Substitutions in a minibinder against an ASCH domain-containing protein

The target is an ASCH domain-containing protein from Bacteroidota.

Target sequence: MNKVIVVSIKPEFANKIFDGSKRIELRKASPTVNPGDLMIVYSTSPVMAIIGVCKIQEVIKSSPKEIWEKHSDVLGIDEVRFNDYYSRSNFAVGIVIENSRRLRSNIPLGKIREQFPKFTPPQTFKYFSREWVSNSLTQA

Starting binder sequence: MEEEEEEEEEEEDERFFRLLNRAFEQVKEYERENGIFLSEEDYEFLFFLFLAILVDYMESAEDEEEVLEYVKKIVELFIAYLKSKR

The predicted pose of the binder on its target:
Amino acid sequence: MNKVIVVSIKPEFANKIFDGSKRIELRKASPTVNPGDLMIVYSTSPVMAIIGVCKIQEVIKSSPKEIWEKHSDVLGIDEVRFNDYYSRSNFAVGIVIENSRRLRSNIPLGKIREQFPKFTPPQTFKYFSREWVSNSLTQA
Amino acid sequence: MEEEEEEEEEEEDERFFRLLNRAFEQVKEYERENGIFLSEEDYEFLFFLFLAILVDYMESAEDEEEVLEYVKKIVELFIAYLKSKR
Repeated sequence: MNKVIVVSIKPEFANKIFDGSKRIELRKASPTVNPGDLMIVYSTSPVMAIIGVCKIQEVIKSSPKEIWEKHSDVLGIDEVRFNDYYSRSNFAVGIVIENSRRLRSNIPLGKIREQFPKFTPPQTFKYFSREWVSNSLTQA
Repeated sequence: MEEEEEEEEEEEDERFFRLLNRAFEQVKEYERENGIFLSEEDYEFLFFLFLAILVDYMESAEDEEEVLEYVKKIVELFIAYLKSKR
């Protein structure tokens, strides 16, 4: 079963996903996704482009302290910035990435808008899923 | 050296977008054959779905026809779904 979501990520962290040093994308809200779903990464300003696709392994949710203690080496962020990000949060959400595939050339927002003039990059998550799509993609 | 690298990158970009355009040509053909009109939202949905499929399959699939046949099946199922909703 494959749902597709589009996620906006700052260029520094998006680049770390595709160089392999960041294997967990940090959020404050849980996306509605399942293992095996696909995440299209839109790298924000100044890149403003789709740069690749990830396969989601799982979503984890726990205290910021627990996430840091268990996963700090794959978060792609230092402890000071991590603590600042979650300074007013009781929980942290991690989207665990099974694998990632970098486009050889980015797809700029302007090129997307040539076909879809009203397209707006997501503030948090943008979902592209239908019940029938899940059945179709899982039937090999 | 640099010219060869740039040519390979440009050819791969052209192949990716050529396949994406062919996928949408299939969608338009099914619209004509079935007498239906997809909304801009439906096209946006298919765009991101095809994008994810092409990125996922181009690295592992050697046959472009196999990828496009998979896309064709998805389009057929999508249109059948829309017809079932009236």

Nothing here is measured: every structure and outcome is a computed prediction.

1. The starting binder has no reliable placement on the target, so its Leu49 and Leu77 have no known partners. Consider L49N+L77K, which is predicted to improve binding and becomes the working design. Asn49, on helix 2, packs against the target's Val4 and hydrogen-bonds to the Phe128 backbone, while Lys77, on helix 3, meets the target's Met1. That hydrogen bond, impossible for a leucine side chain, may help fix the orientation, though either substitution could be responsible.

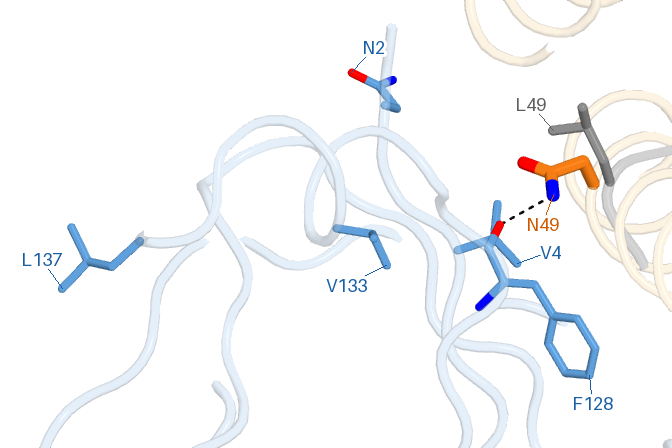
L49N near the target's Val4 and Phe128, with the old side chain gray, the new one orange and target residues blue. In every panel, a dashed line is a polar contact in that particular model; the description keeps to bonds found in a majority of the models.

2. F45E+F47L+V55Y alters helix 2, where Phe45 lies against the target's Phe128, Ser129 and Arg130, Phe47 against its Phe116, and Val55 against its Val53 and Leu103. Predicted affinity decreases relative to the working design, and no dependable pose remains. Losing two aromatic rings and putting a charge beside the target's Phe128 probably undermines the packing.

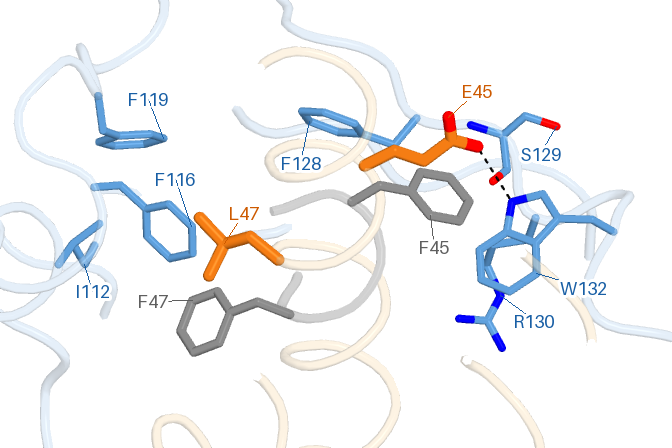
F45E and F47L with the target's Phe116, Phe128, Ser129 and Arg130.

3. E12Y+F47D+N49S replaces Glu12, salt-bridged to the target's Arg104, along with Phe47 on the target's Phe116 and Asn49 at its Val4 and Phe128. This produces much looser modelled binding, with no settled placement. Aspartate is a poor partner for a phenyl ring, and serine may be too short for the backbone hydrogen bond.

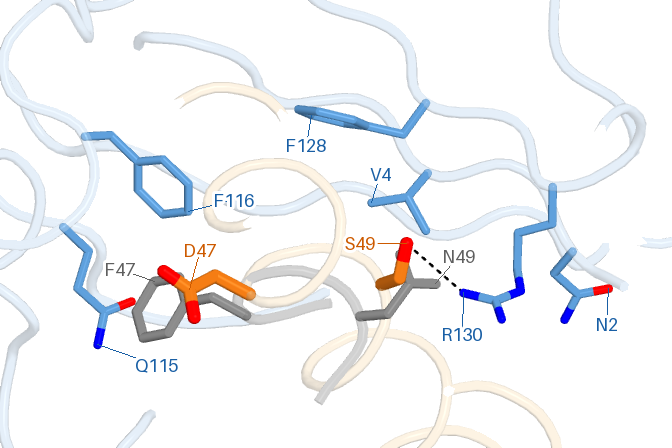
N49S and F47D near the target's Val4, Phe116 and Phe128.

4. In E44W+A52Y, the outgoing Glu44 touches the target's Phe116 and Phe128 and pairs with its Lys126, while Ala52 nestles against its Val4, Leu38 and Ile40. The prediction is a loss in affinity, and the pose becomes uncertain. The salt bridge cannot survive, and tyrosine probably overfills the space alanine occupies.

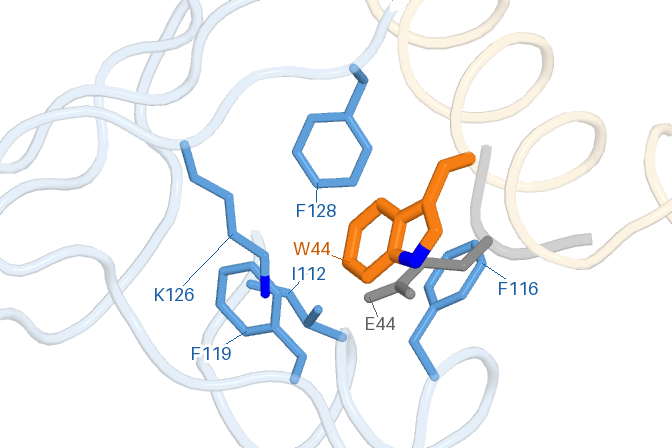
E44W with the target's Phe116, Lys126 and Phe128.

5. The binder's Glu9 grazes the target's Arg104, Glu12 pairs with that arginine, and Asn49 bonds to the target's Phe128 backbone. Consider E9K+E12Q+N49D, which is expected to worsen binding and leaves no convincing pose. Aspartate has roughly asparagine's shape but cannot donate a hydrogen bond, which may matter here, as may removing two acids near Arg104.

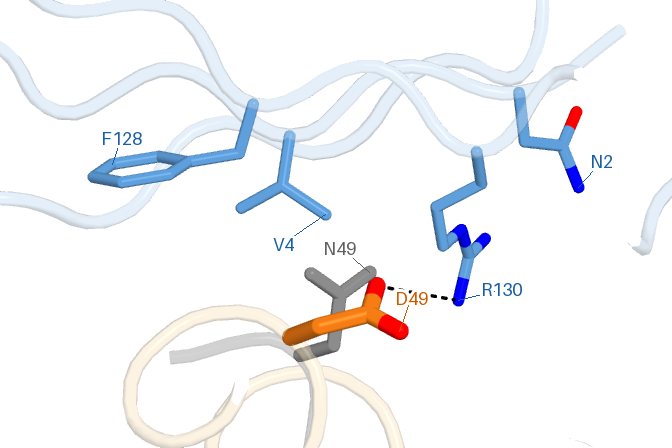
N49D beside the target's Val4 and Phe128.

6. E3T+E9W+I74L changes Glu3, which has no lasting contact, Glu9, at the edge of the target's Arg104, and Ile74, against its Met1. Computed affinity increases, and all three carry forward. Trp9 packs on Arg104, while Thr3 and Leu74 have no steady partners. The binder's Glu40 picks up the target's Phe116, and Phe17 leaves the target's Lys111. A broad indole lying against arginine is a plausible source of the gain.

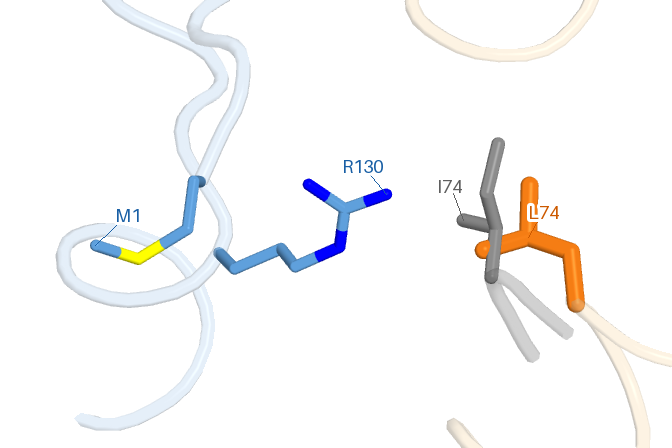
I74L with the target's Met1 and Arg130.

7. E41I+E44Q+Y70P replaces two residues without steady contacts, Glu41 and Tyr70, plus Glu44, which rests on the target's Phe116 and Phe128 and pairs with its Lys126. The variant produces far looser predicted binding. Gln44 touches the target's Phe116 and Phe119 but has no salt bridge, and the binder's Ala52 loses the target's Ile40. Proline may also distort helix 3, even without touching the target.

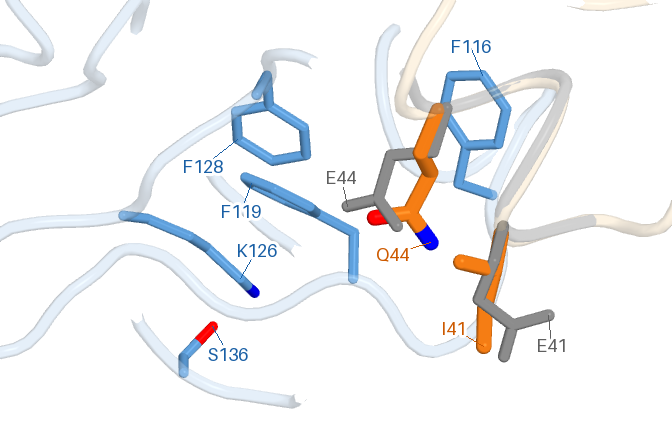
E44Q and E41I near the target's Phe116, Phe119, Lys126 and Phe128.

8. E10M+F45Y+E59K affects Glu10 on the target's Arg104, Phe45 on its Phe128, Ser129 and Trp132, and Glu59 on its Arg101. The model gives a large loss in affinity and cannot place the binder confidently. Lys59 would face a like charge, and the hydroxyl of Tyr45 may be hard to bury.

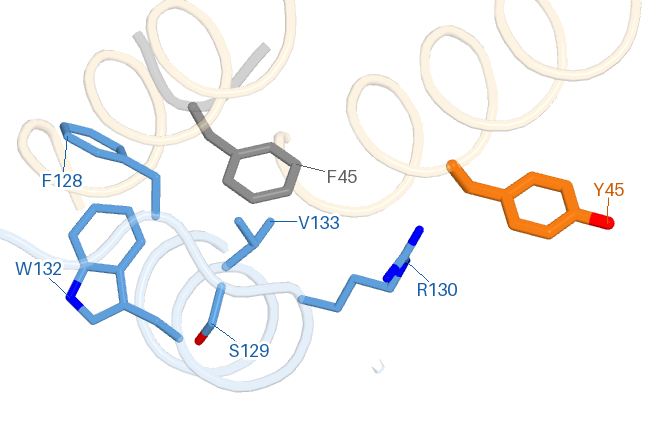
F45Y, laid onto the earlier design's pose, with the target's Phe128, Ser129 and Trp132.

9. The binder's Phe47 packs against the target's Phe116, Asn49 holds its Val4 and Phe128, and Phe78 just reaches its Val133. Consider F47M+N49V+F78L, which is predicted to worsen binding sharply. No reliable pose emerges. Valine cannot make the side-chain hydrogen bond, and methionine probably replaces a flat ring poorly.

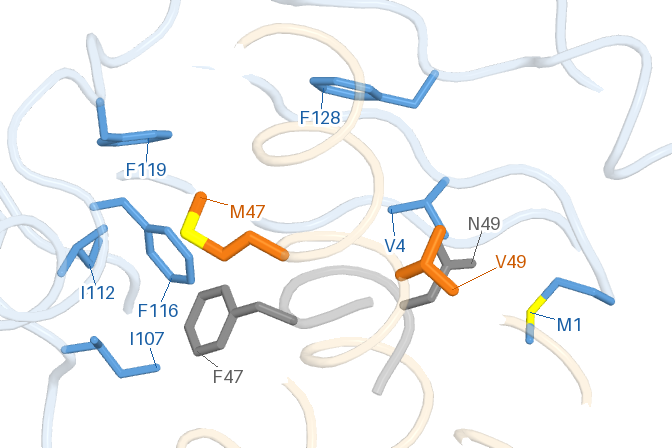
F47M and N49V with the target's Val4, Phe116 and Phe128.

10. E40M+L51M+E59P replaces Glu40 on the target's Phe116, Leu51 on its Ile40, Ile50 and Ile107, and Glu59 on its Arg101. Expected affinity falls steeply, and the placement is again uncertain. Proline could disrupt helix 2 while removing the acid beside Arg101, and flexible methionine may fit the isoleucines less well than leucine.

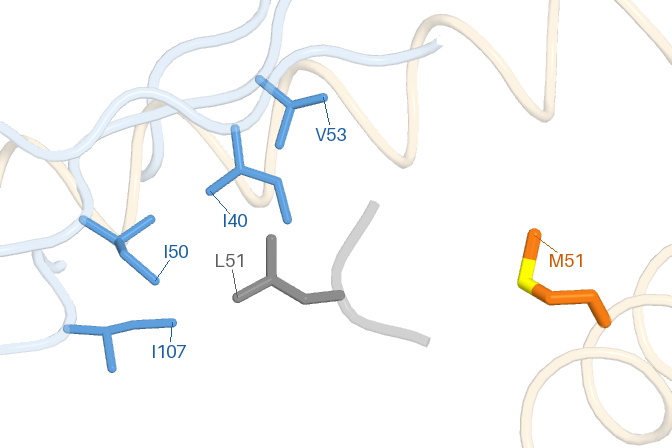
L51M, laid onto the earlier design's pose, among the target's Ile40, Ile50 and Ile107.

11. Before F47Y+D56Y+M58L, Phe47 contacts the target's Phe116, Asp56 touches its Leu38 and pairs with its Lys55, and Met58 skims its Arg101. The variant produces tighter predicted binding and becomes the working design. Tyr47 keeps Phe116, Leu58 has no steady partner, and Tyr56 spreads across the target's Leu38, Val53, Cys54, Lys55, Asn99 and Arg101. That broad packing probably outweighs the lost salt bridge. The binder's Asp42 also pairs with the target's Arg130 and Lys77 reaches its Trp132, though a few other contacts lapse.

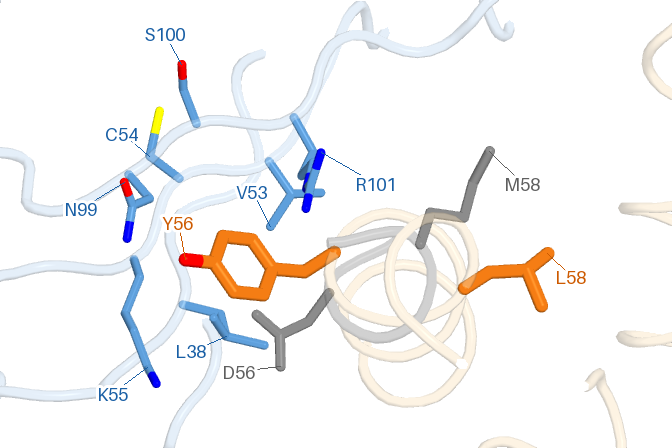
D56Y and M58L with the target's Leu38, Val53, Lys55, Asn99 and Arg101.

12. W9Y+E40I+L74Y swaps Trp9, now on the target's Ser105, Glu40, brushing its Gln115 and Phe116, and Leu74, now on its Met1 and Trp132. Computed affinity is essentially unchanged, so the working design stays. Tyr9 meets Arg104, Ile40 packs on Phe116, and Tyr74 keeps leucine's partners. These positions seem tolerant, unless the effects cancel.

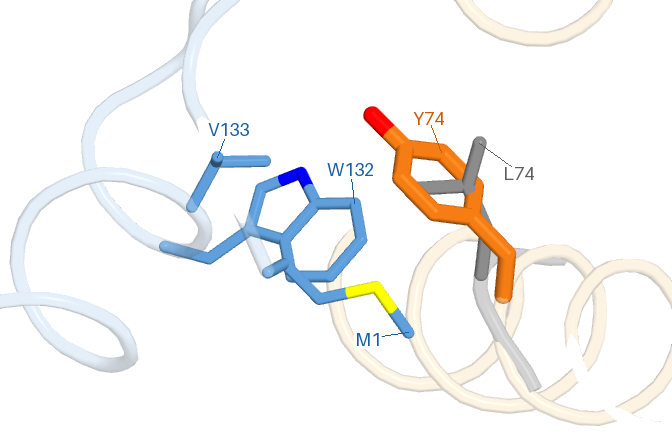
L74Y beside the target's Met1 and Trp132.

13. The binder's Tyr43 lightly touches the target's Phe116, and Glu44 packs on its Phe116 and Phe128. Consider Y43E+E44D, which is expected to weaken binding greatly. Both new residues keep the same partners and a few contacts appear elsewhere, so the contacts do not explain the drop. Aspartate's poor helix propensity could contribute.

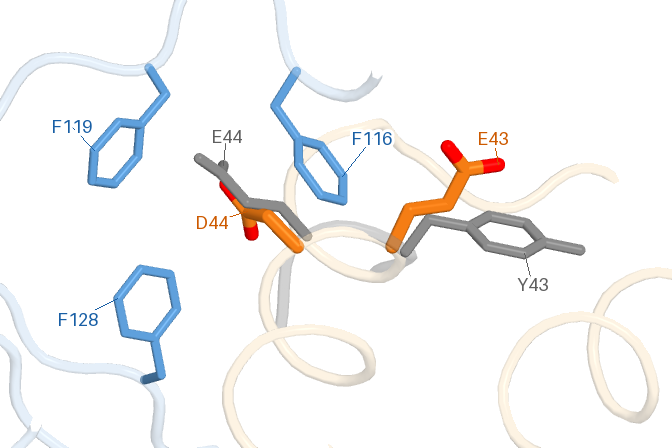
Y43E and E44D near the target's Phe116, Phe119 and Phe128.

14. E12D+F17H+K28R changes helix 1, where Glu12 touches the target's Arg104, Phe17 is back against its Lys111, and Lys28 has no steady contact. Predicted affinity increases, and all three are kept. Asp12 only grazes Arg104, and His17 and Arg28 have no lasting partners. The binder's Glu59 forms a salt bridge with the target's Arg101, so the benefit may be indirect; the substituted residues' own contacts do not account for it.

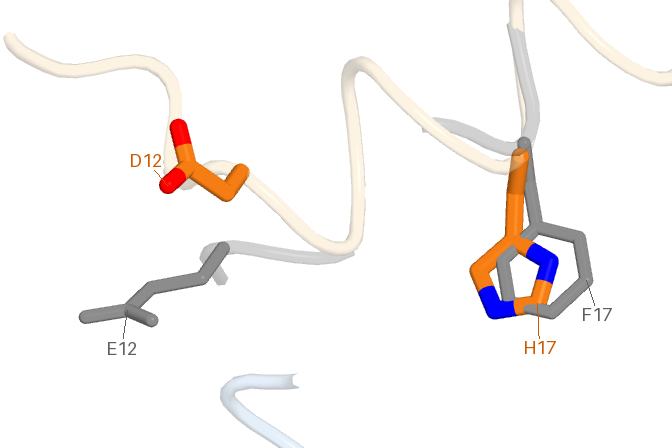
E12D and F17H, with the old binder laid onto the new pose and no target residue close enough to draw.

15. A52F+F78Y enlarges Ala52, tucked against the target's Val4, Leu38 and Ile40, and Phe78, on its Trp132. This produces much looser modelled binding. Tyr78 adds a hydrogen bond to the target's Arg130, but Phe52 retains only Leu38. The binder's Asn49 loses the target's Val4, and Tyr56 loses its Leu38 and Cys54. As with tyrosine in variant 4, a ring at position 52 probably wedges helix 2 away.

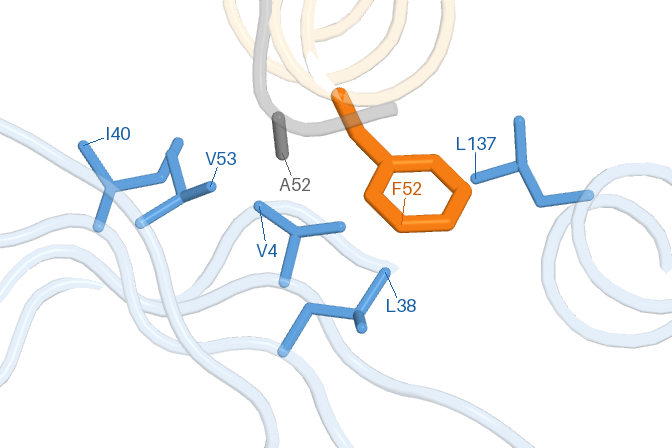
A52F with the target's Val4, Leu38 and Ile40.

16. Y56T+Y57A trims Tyr56, spread over the target's surface from Leu38 to Arg101, and Tyr57, which brushes its Asn2, Leu38 and Lys55. The prediction is a loss in affinity. Thr56 reaches only the target's Val53, and Ala57 has no steady contact. Threonine is probably too small to cover this patch.

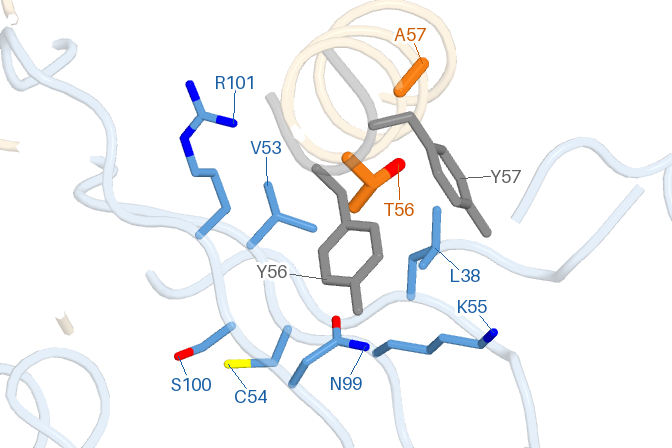
Y56T and Y57A near the target's Leu38, Val53, Lys55 and Arg101.

17. The binder's Asp13 skims the target's Ser105, Phe45 packs among its Phe128, Ser129, Arg130, Trp132 and Val133, and Lys77 lies on its Trp132. Consider D13G+F45T+K77A, which is predicted to worsen binding. All three replacements make only glancing contact. The binder's Leu46 and Asn49 reach Trp132, but Phe48 loses the target's Ile50 and Glu59 loses its Arg101. The smaller side chains likely leave the surface around Trp132 poorly filled.

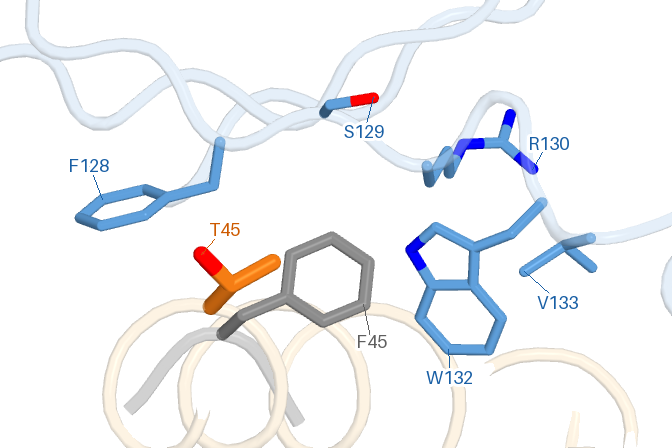
F45T with the target's Phe128, Ser129, Arg130, Trp132 and Val133.

The best design overall is variant 14, which accumulates the substitutions of variants 1, 6, 11 and 14. It has a confidently modelled interface and is predicted to bind far better than the start.

Final binder sequence: METEEEEEWEEDDERFHRLLNRAFEQVREYERENGIFLSEEDYEFLYFNFLAILVYYLESAEDEEEVLEYVKKLVEKFIAYLKSKR

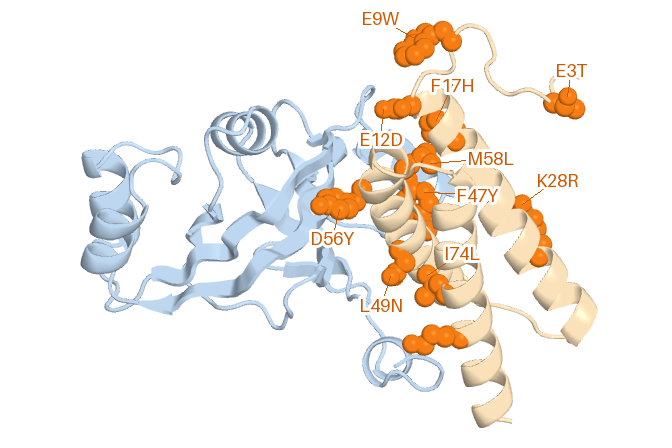
The whole final complex, with the target pale blue, the binder pale orange and side chains that differ from the start as orange spheres.

The predictions favor a binder whose helix 2 lays hydrophobic side chains along the target's nonpolar surface. Phe48 and Leu51 cover the target's Ile40 and Ile50, Val55 meets its Val53 and Leu103, and a small Ala52 allows close approach to its Val4 and Leu38. Rings are favored at binder positions 45, 47 and 56: phenylalanine by the target's Phe128 and Trp132, tyrosine or phenylalanine against its Phe116, and tyrosine across its Val53 and Lys55. Helix 3 adds Leu74, Lys77, Phe78 and Tyr81 around the target's Trp132.

The favored polar residues are Asn49 for the target's Phe128 backbone, Asp42 and Glu59 for its Arg130 and Arg101, and Glu44 beside its Phe116. The models argue against bulk at binder position 52, non-aromatic residues at 45, 47 or 56, even tyrosine at 45, replacing Glu44 or Asn49, lysine at 59, and proline in the contacting helices. Since every variant combines substitutions, each of these preferences remains an inference.